The starting design is a 94-residue minibinder against the ATP synthase epsilon chain from Phycisphaerae. Its two helices lie against the target's strands, joined by a long, proline-rich loop that also reaches the surface. All structures and binding effects described here are computed predictions, not experimental findings.

Target sequence: MTTFHCKIVTPSEAVLDEEVQYVSFQAFDGQQGVMRGASPFLSKLGGGVCRIDSATGSTEYVLAGGFAQMNQNSLVLLADGAELASSINPEDAQKKVSQADAKVNAVNEKPLTLAQRESIENEQSLARARLTASRRR

Starting design: QRRRRRLKAFKLYLKYLLTLLAQLIRILKRRPKNPDDDPEPPPIYRPPPPPPDDDYPPPYRPRPESYKSGEQLIWHVIIKIRKFRAALAALRRQ

The two are predicted to dock like this:
């Protein structure tokens, strides 16, 4: 049995605090995975699906972005928000994807600052992750 | 009871942000380890990709260049800390 400790904390609640076998999350450069014995790291979280595998099964959250910190077999995900995948309405998620995609398409028509581009891209990534997570349930 | 849990979570979140900032500063400045510091801070690096698994989301290629340096990460952490300290102060003024 190879486990490590994982915490998911948002400003409003401690979402997860347990021993797990595997965690994947959306980093700034794609989906990344963590297992026991992973080298220490500090990373930015993007909006995306976070999968947690434990002895009792798998759970998915959609995290709204934040930071990830791994040290001494302890992973802390500091998320701006977290939604349990099973609680997401697929029709609402599809609507949010359409809205976010429209904002990204509009960017091609005028220049934006780096912060503005980041916000639009994070919104799109989060919306698409919510849709994907909602369809698996 | 719920208000107490929310405040506890908020303070915990801010505590972890401050810890993260301290570790990032140590990495960038290479200052001597303080006896009260955590063990040697981890390097900023990309974790390995997840194992092959058809349950994870389909490939989506974010814009990876946005957060390549520790200075950019520190700036984002500082902005977040300022935001949540302001929110905490506003809650205490109620």
């Amino acid at each position: 049995m190879t486990t490590f400790h994982c915490k998911i904390v948002t400003p409003s609640e401690a979402v997860l605090d347990e021993e797990v076998q595997y965690v994947s999350f959306q980093a700034f450069d794609g989906q990344q995975g963590v297992m026991r014995g992973a080298s220490p790291f500090l990373s930015k979280l993007g909006g995306g699906v976070c999968r947690i595998d434990s002895a009792t099964g798998s759970t998915e959250y959609v995290l709204a972005g934040g930071f990830a910190q791994m040290n001494q077999n302890s992973l802390v995900l500091l998320a701006d928000g977290a939604e349990l995948a099973s609680s997401i309405n697929p029709e609402d998620a599809q609507k949010k994807v359409s809205q976010a995609d429209a904002k990204v398409n509009a960017v091609n028509e005028k220049p934006l600052t780096l912060a503005q581009r980041e916000s639009i891209e994070n919104e799109q990534s989060l919306a698409r992750a919510r849709l994907t997570a909602s369809r698996r349930r | 009871q719920r208000r107490r849990r929310r405040l506890k979570a908020f303070k915990l979140y801010l505590k972890y942000l401050l810890t993260l900032l301290a570790q990032l500063i140590r990495i960038l400045k290479r200052r001597p380890k303080n006896p009260d510091d955590d063990p040697e801070p981890p390097p900023i690096y990309r974790p390995p990709p997840p194992p092959p698994d058809d349950d994870y989301p389909p490939p989506y290629r974010p814009r990876p260049e946005s957060y390549k340096s520790g200075e950019q990460l520190i700036w984002h952490v500082i902005i977040k800390i300022r935001k949540f300290r302001a929110a905490l102060a506003a809650l205490r003024r109620q």

On the binder's first helix, Tyr13, Tyr16, Leu17 and Leu20 cover a largely nonpolar patch that includes target Val9, Pro11, Leu42, Phe67 and Leu78. Leu73, His76, Val77 and Lys80 on the second helix gather around target Phe67. Each design below mutates the parent sequence, meaning the best binder up to that point.

The first design combines Y13F, P50G and R63K. Tyr13 rests on target Val9, Thr10, Pro11, Leu78 and Ala79 and hydrogen-bonds to Asp80, while the two loop residues only graze the target. Calculations indicate that the set is about neutral toward complex formation. The pose shifts, and Phe13 keeps the packing without the hydrogen bond, suggesting that the hydroxyl is dispensable.

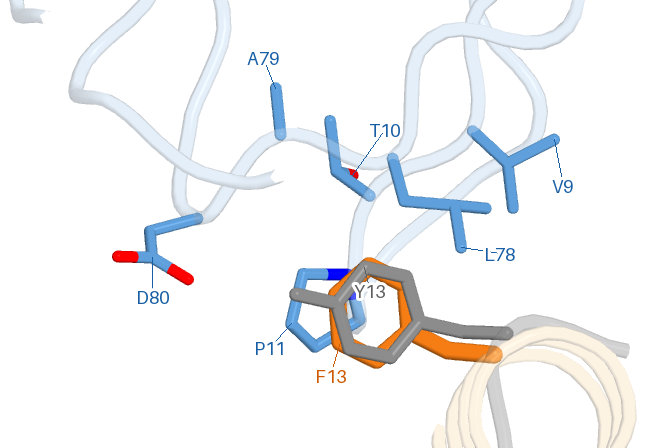
Y13F beside target Val9, Thr10, Pro11, Leu78, Ala79 and Asp80, with the old side chain gray, the new one orange and target residues blue. Throughout, dashed lines are the polar contacts of just the one model drawn; some don't hold up in repeat predictions, and the text doesn't count them.

In the design with I27V, R46K and D53S, the main contact at stake is Arg46's salt bridge to target Asp29. As far as predicted binding goes, the combination is neutral. None of the new residues holds a contact in the shifted pose, so that bridge probably contributes little.

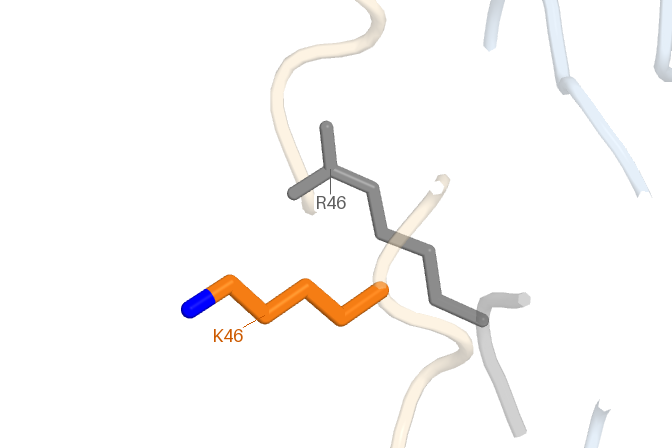
R46K, with no target residue close enough to draw.

P42S and P43T replace loop prolines, the first resting on target Pro40 and Phe41 and the second brushing the same area. They presumably leave the binder on par with the parent sequence. Both new residues merely skim target Leu42, so the proline packing appears expendable.

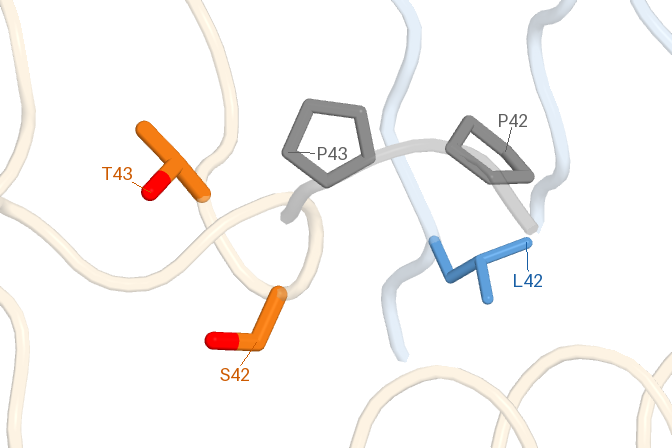
P42S and P43T near target Leu42.

Y60T and F84L remove two aromatic rings, of which only Phe84 has a steady partner, target Pro11. Modelled recognition of the target is about equal to the parent's. Neither replacement makes contact, and binder Glu65 comes near the like-charged target Glu118, with no evident net cost.

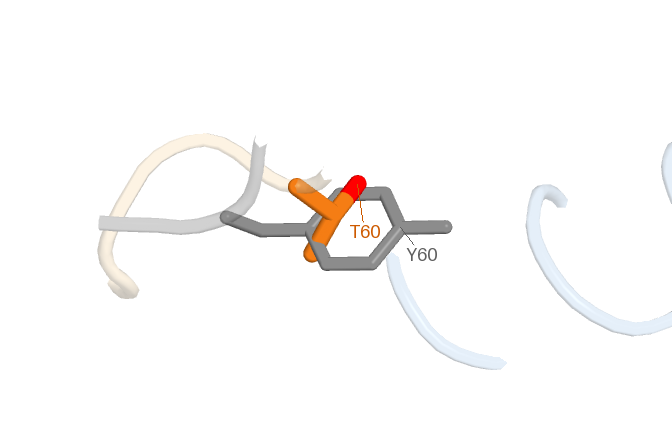
Y60T, with no target residue within drawing range.

F10I is paired with Y13F. Phe10 packs against target Pro11 and shares a backbone hydrogen bond with it, and Tyr13 occupies the adjoining patch. Calculations indicate that the pair strongly favors complex formation, and it becomes the parent sequence. Ile10 keeps both interactions and Phe13 keeps its packing, again without the bond to target Asp80. The pose shifts, perhaps seating the helix better, but the contacts do not explain so large a gain, and F10I is never tested alone.

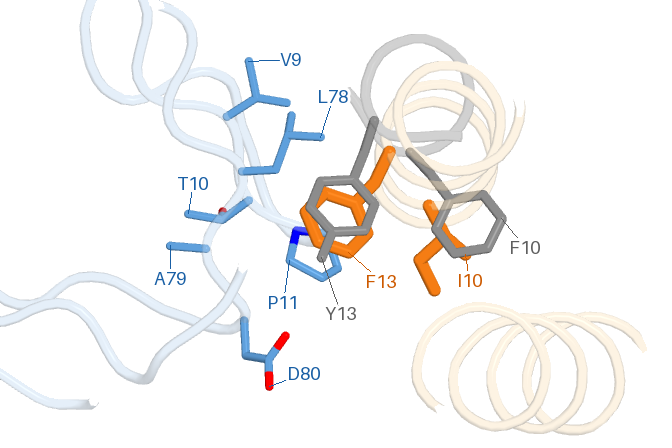
Y13F and F10I with target Val9, Thr10, Pro11, Leu78, Ala79 and Asp80.

Q23G, I44L and P62K alter a hydrogen bond to target Gln69, a glancing loop contact and packing on target Asp29, respectively. For predicted binding, the set is detrimental. All three positions lose touch as the pose moves. Glycine may also weaken the first helix.

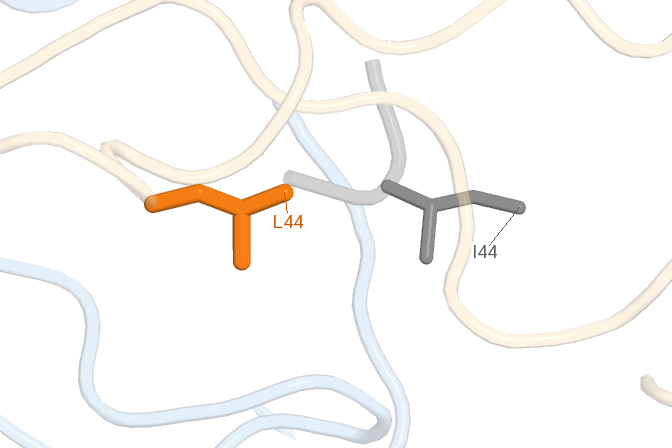
I44L, with no target residue near enough to show.

The next design carries A9L, Y45R, P49N and P62M. Ala9 touches target Ser12, Pro49 lies on target Tyr22 and Gly33, and Tyr45 and Pro62 sit near target Asp29. The result is presumably inferior to the parent sequence. Leu9 adds contact with target Glu13, but the mutated loop positions disengage and Ile10 loses its backbone bond to target Pro11. The larger residue may displace this end of the helix.

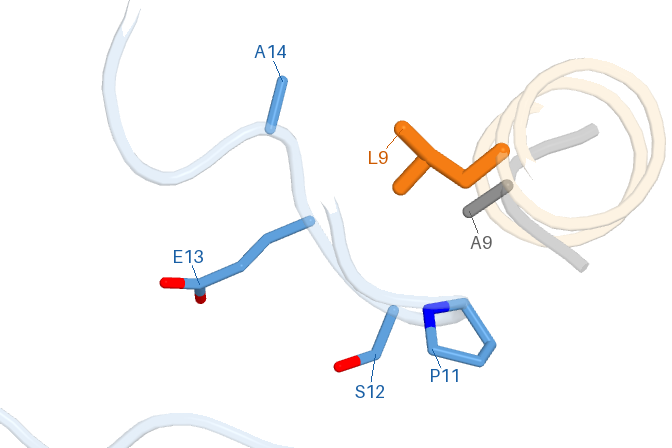
A9L beside target Pro11, Ser12, Glu13 and Ala14.

A9P, F13W and P62A change the residues on target Ser12, the Val9 and Pro11 patch, and Asp29. Predicted recognition is far poorer than the parent's. No reliable pose emerges. Proline could disrupt the helix and tryptophan could overfill the patch, but their effects cannot be separated.

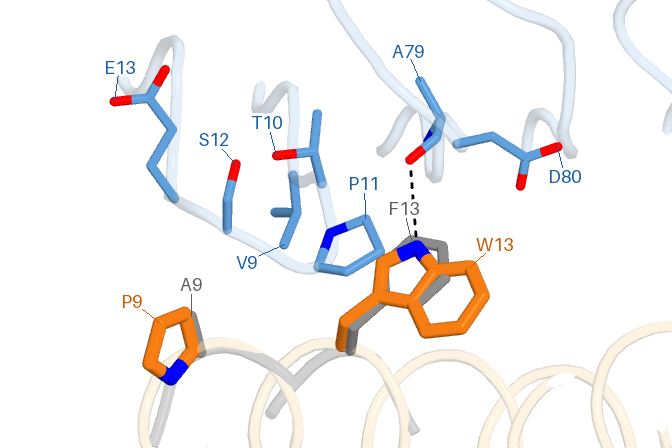
F13W and A9P with target Val9 through Glu13, Ala79 and Asp80.

F13V, P50V and S66V replace the same central ring, a noncontacting proline and a serine that brushes target Phe28. Calculations indicate that they strongly disfavor complex formation. The model cannot place the binder with confidence, plausibly because valine is too short to span the patch that Phe13 covers.

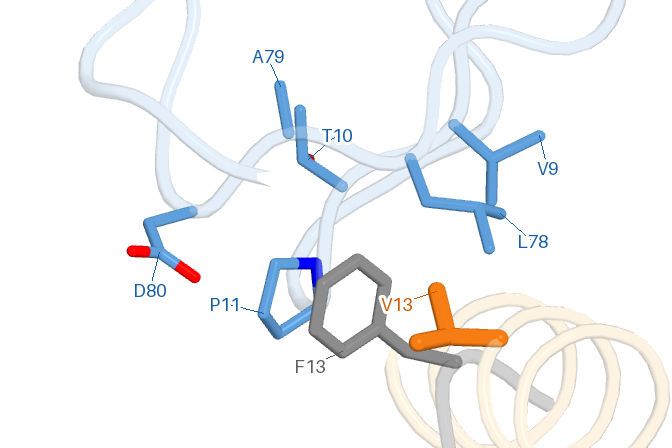
F13V against target Val9, Thr10, Pro11, Leu78, Ala79 and Asp80.

L24F, I27V and P57L involve Leu24 on target Leu42, Ile27 at its fringe and Pro57 on target Thr132. The expected effect on binding is detrimental. Phe24 still meets target Leu42, but the other two lose contact, and Ile10's backbone bond disappears. Extra bulk at position 24 may tilt the helix.

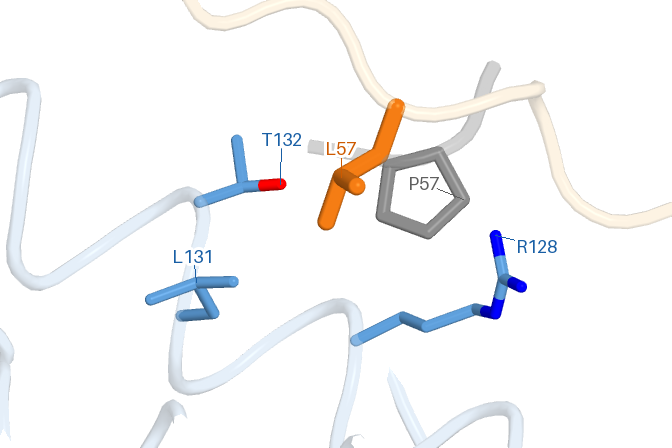
P57L near target Arg128, Leu131 and Thr132.

F13V and S66V return with Y56V and P57D. Tyr56 packs on target Val49 and hydrogen-bonds to target Glu60, while Pro57 touches target Thr132. This binder is presumably far inferior to the parent sequence, and again has no dependable pose. The missing ring is a likely cause, though S66V accompanies F13V both times.

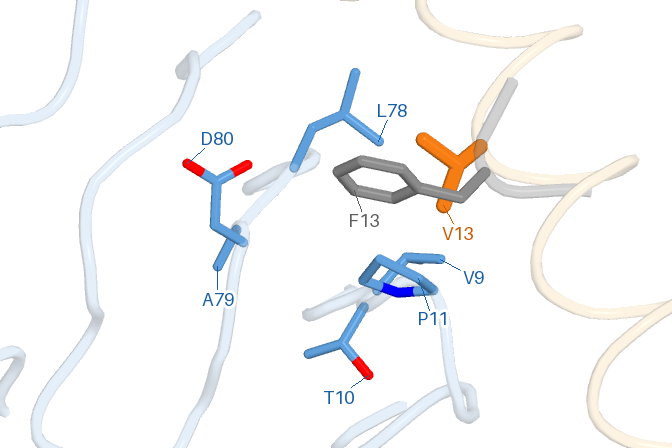
F13V amid target Val9, Thr10, Pro11, Leu78, Ala79 and Asp80.

F13Y restores the hydroxyl at the central patch, alongside K83R at a position with no steady contact. Modelled recognition is poorer than in the parent sequence. Tyr13 regains the bond to target Asp80 but leaves target Ala79, and Ile10 loses its backbone bond. With isoleucine at position 10, satisfying the hydroxyl may pull the helix from its preferred seat.

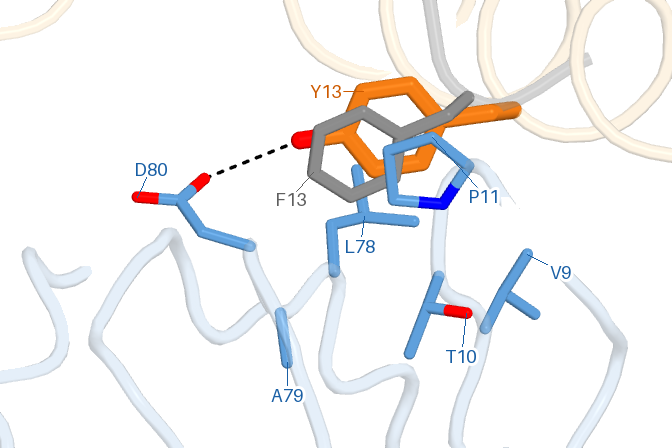
F13Y with target Val9, Thr10, Pro11, Leu78, Ala79 and Asp80.

Y16F and F84N change rings lying on target Val9, Val76 and Leu78 and on target Pro11, respectively. Calculations indicate a roughly neutral effect on complex formation. Phe16 preserves the packing in a shifted pose, while Asn84 hardly reaches its partner. The ring at position 16 seems to suffice without its hydroxyl.

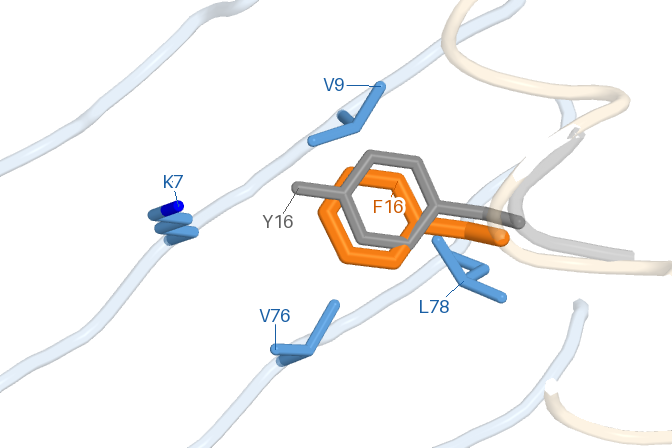
Y16F beside target Lys7, Val9, Val76 and Leu78.

R46S, P49F and L73H come next. Arg46 now contacts target Gln32, Pro49 rests on target Tyr22 and Gly33, and Leu73 bridges target Leu42, Lys44 and Phe67. For predicted binding, these mutations are detrimental. Both loop positions let go, His73 loses target Leu42, and binder Leu17 slips off target Phe67. A polar ring probably suits this greasy junction less well than leucine.

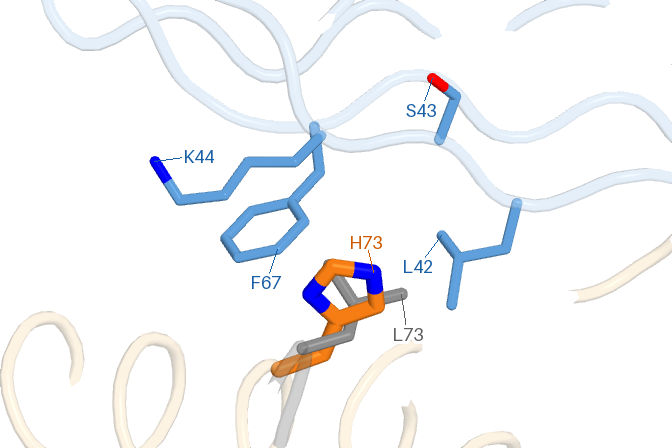
L73H among target Leu42, Ser43, Lys44 and Phe67.

Another design combines E40K, Y45P, K80S and F84Y. Glu40 and Tyr45 contribute little contact, Lys80 packs on target Phe67 and forms a salt bridge with target Asp80, and Phe84 touches target Pro11. The binder is presumably superior to the parent sequence, and replaces it. Ser80 stays on target Phe67, while Tyr84 keeps its packing and hydrogen-bonds to target Asp80. Exchanging a flexible lysine for a stiffer donor may help, although the pose also shifts and no mutation is isolated.

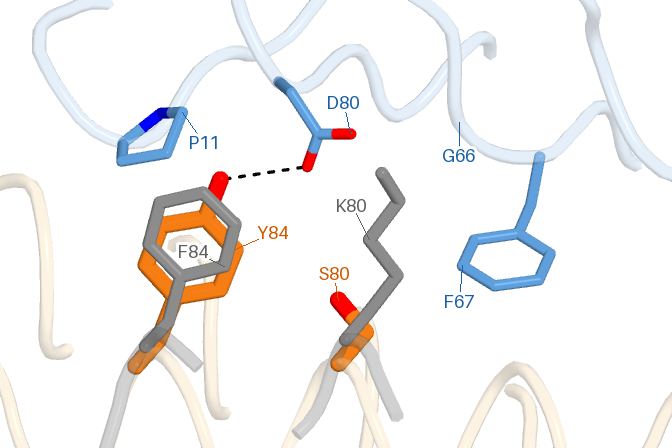
K80S and F84Y with target Pro11, Gly66, Phe67 and Asp80.

I10M, R61M, R63A and Y84H replace two residues on target Pro11 and two loop arginines without steady partners. Predicted recognition is poorer than the parent's. Met10 preserves the backbone bond and Met61 reaches target Ser39, but His84 makes no bond to target Asp80. That loss may matter more now that binder Lys80 is gone.

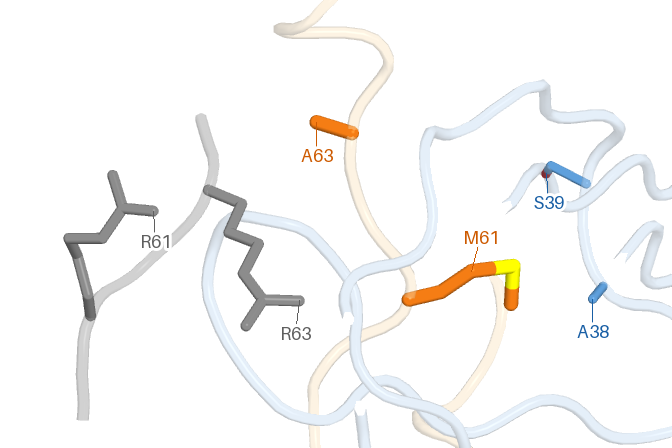
R61M and R63A near target Ala38 and Ser39.

L7I, K8A and E65I all change residues with no steady target contact. Calculations indicate that together they favor complex formation, and they are carried forward. Ile65 only skims target Leu42, but in the new pose binder Pro57 and Tyr60 make backbone hydrogen bonds to target Tyr22 and Gly33, and Pro59 packs on target Met35. The benefit is probably indirect, perhaps through resettling of the loop.

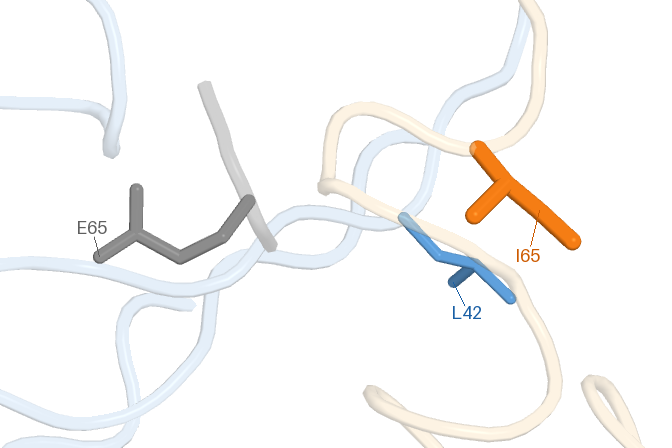
E65I near target Leu42.

P42S and W75Y likewise alter positions that do not hold the target. As far as predicted binding goes, they are neutral, and the parent sequence stands. Neither gains a contact, and the new backbone bonds from Pro57 and Tyr60 vanish, which cautions against crediting those bonds with the preceding gain.

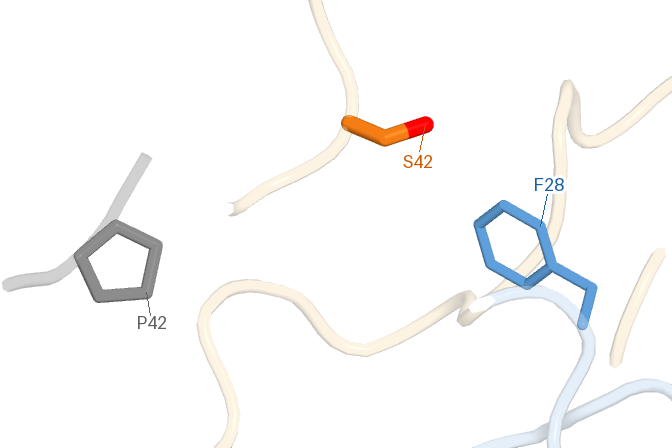
P42S near target Phe28.

The best design overall carries L7I, K8A, F10I, Y13F, E40K, Y45P, E65I, K80S and F84Y. It is predicted to bind far better than the start, with a confidently modelled interface.

Its sequence: QRRRRRIAAIKLFLKYLLTLLAQLIRILKRRPKNPDDDPKPPPIPRPPPPPPDDDYPPPYRPRPISYKSGEQLIWHVIISIRKYRAALAALRRQ

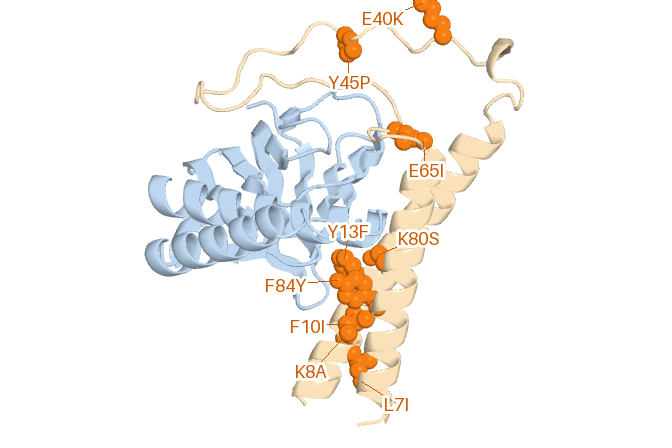
The whole final complex, with the target pale blue, the binder pale orange and side chains that differ from the start as orange spheres.

The predictions favor a nonpolar helical face over target Val9, Pro11, Leu78, Phe67 and Leu42. Its core is binder Phe13, paired with Ile10 and its backbone bond to target Pro11. Position 16 accepts tyrosine or phenylalanine, and leucines at 17, 20, 24 and 73, with His76 and Val77, cover the region around target Leu42 and Phe67. Target Asp80 appears best served by binder Tyr84 alongside a small Ser80. The binder's loop adds backbone pairing from Pro64 and Ser66 to target Leu42 and Lys44, and a salt bridge from Lys68 to target Glu118, but loop contacts vary between poses and deserve less trust.

The predictions argue against valine or tryptophan at position 13, tyrosine there alongside Ile10, proline or leucine at 9, glycine at 23, phenylalanine at 24, and histidine at 73 or 84. Each appears only with other mutations, so these cautions remain inferences.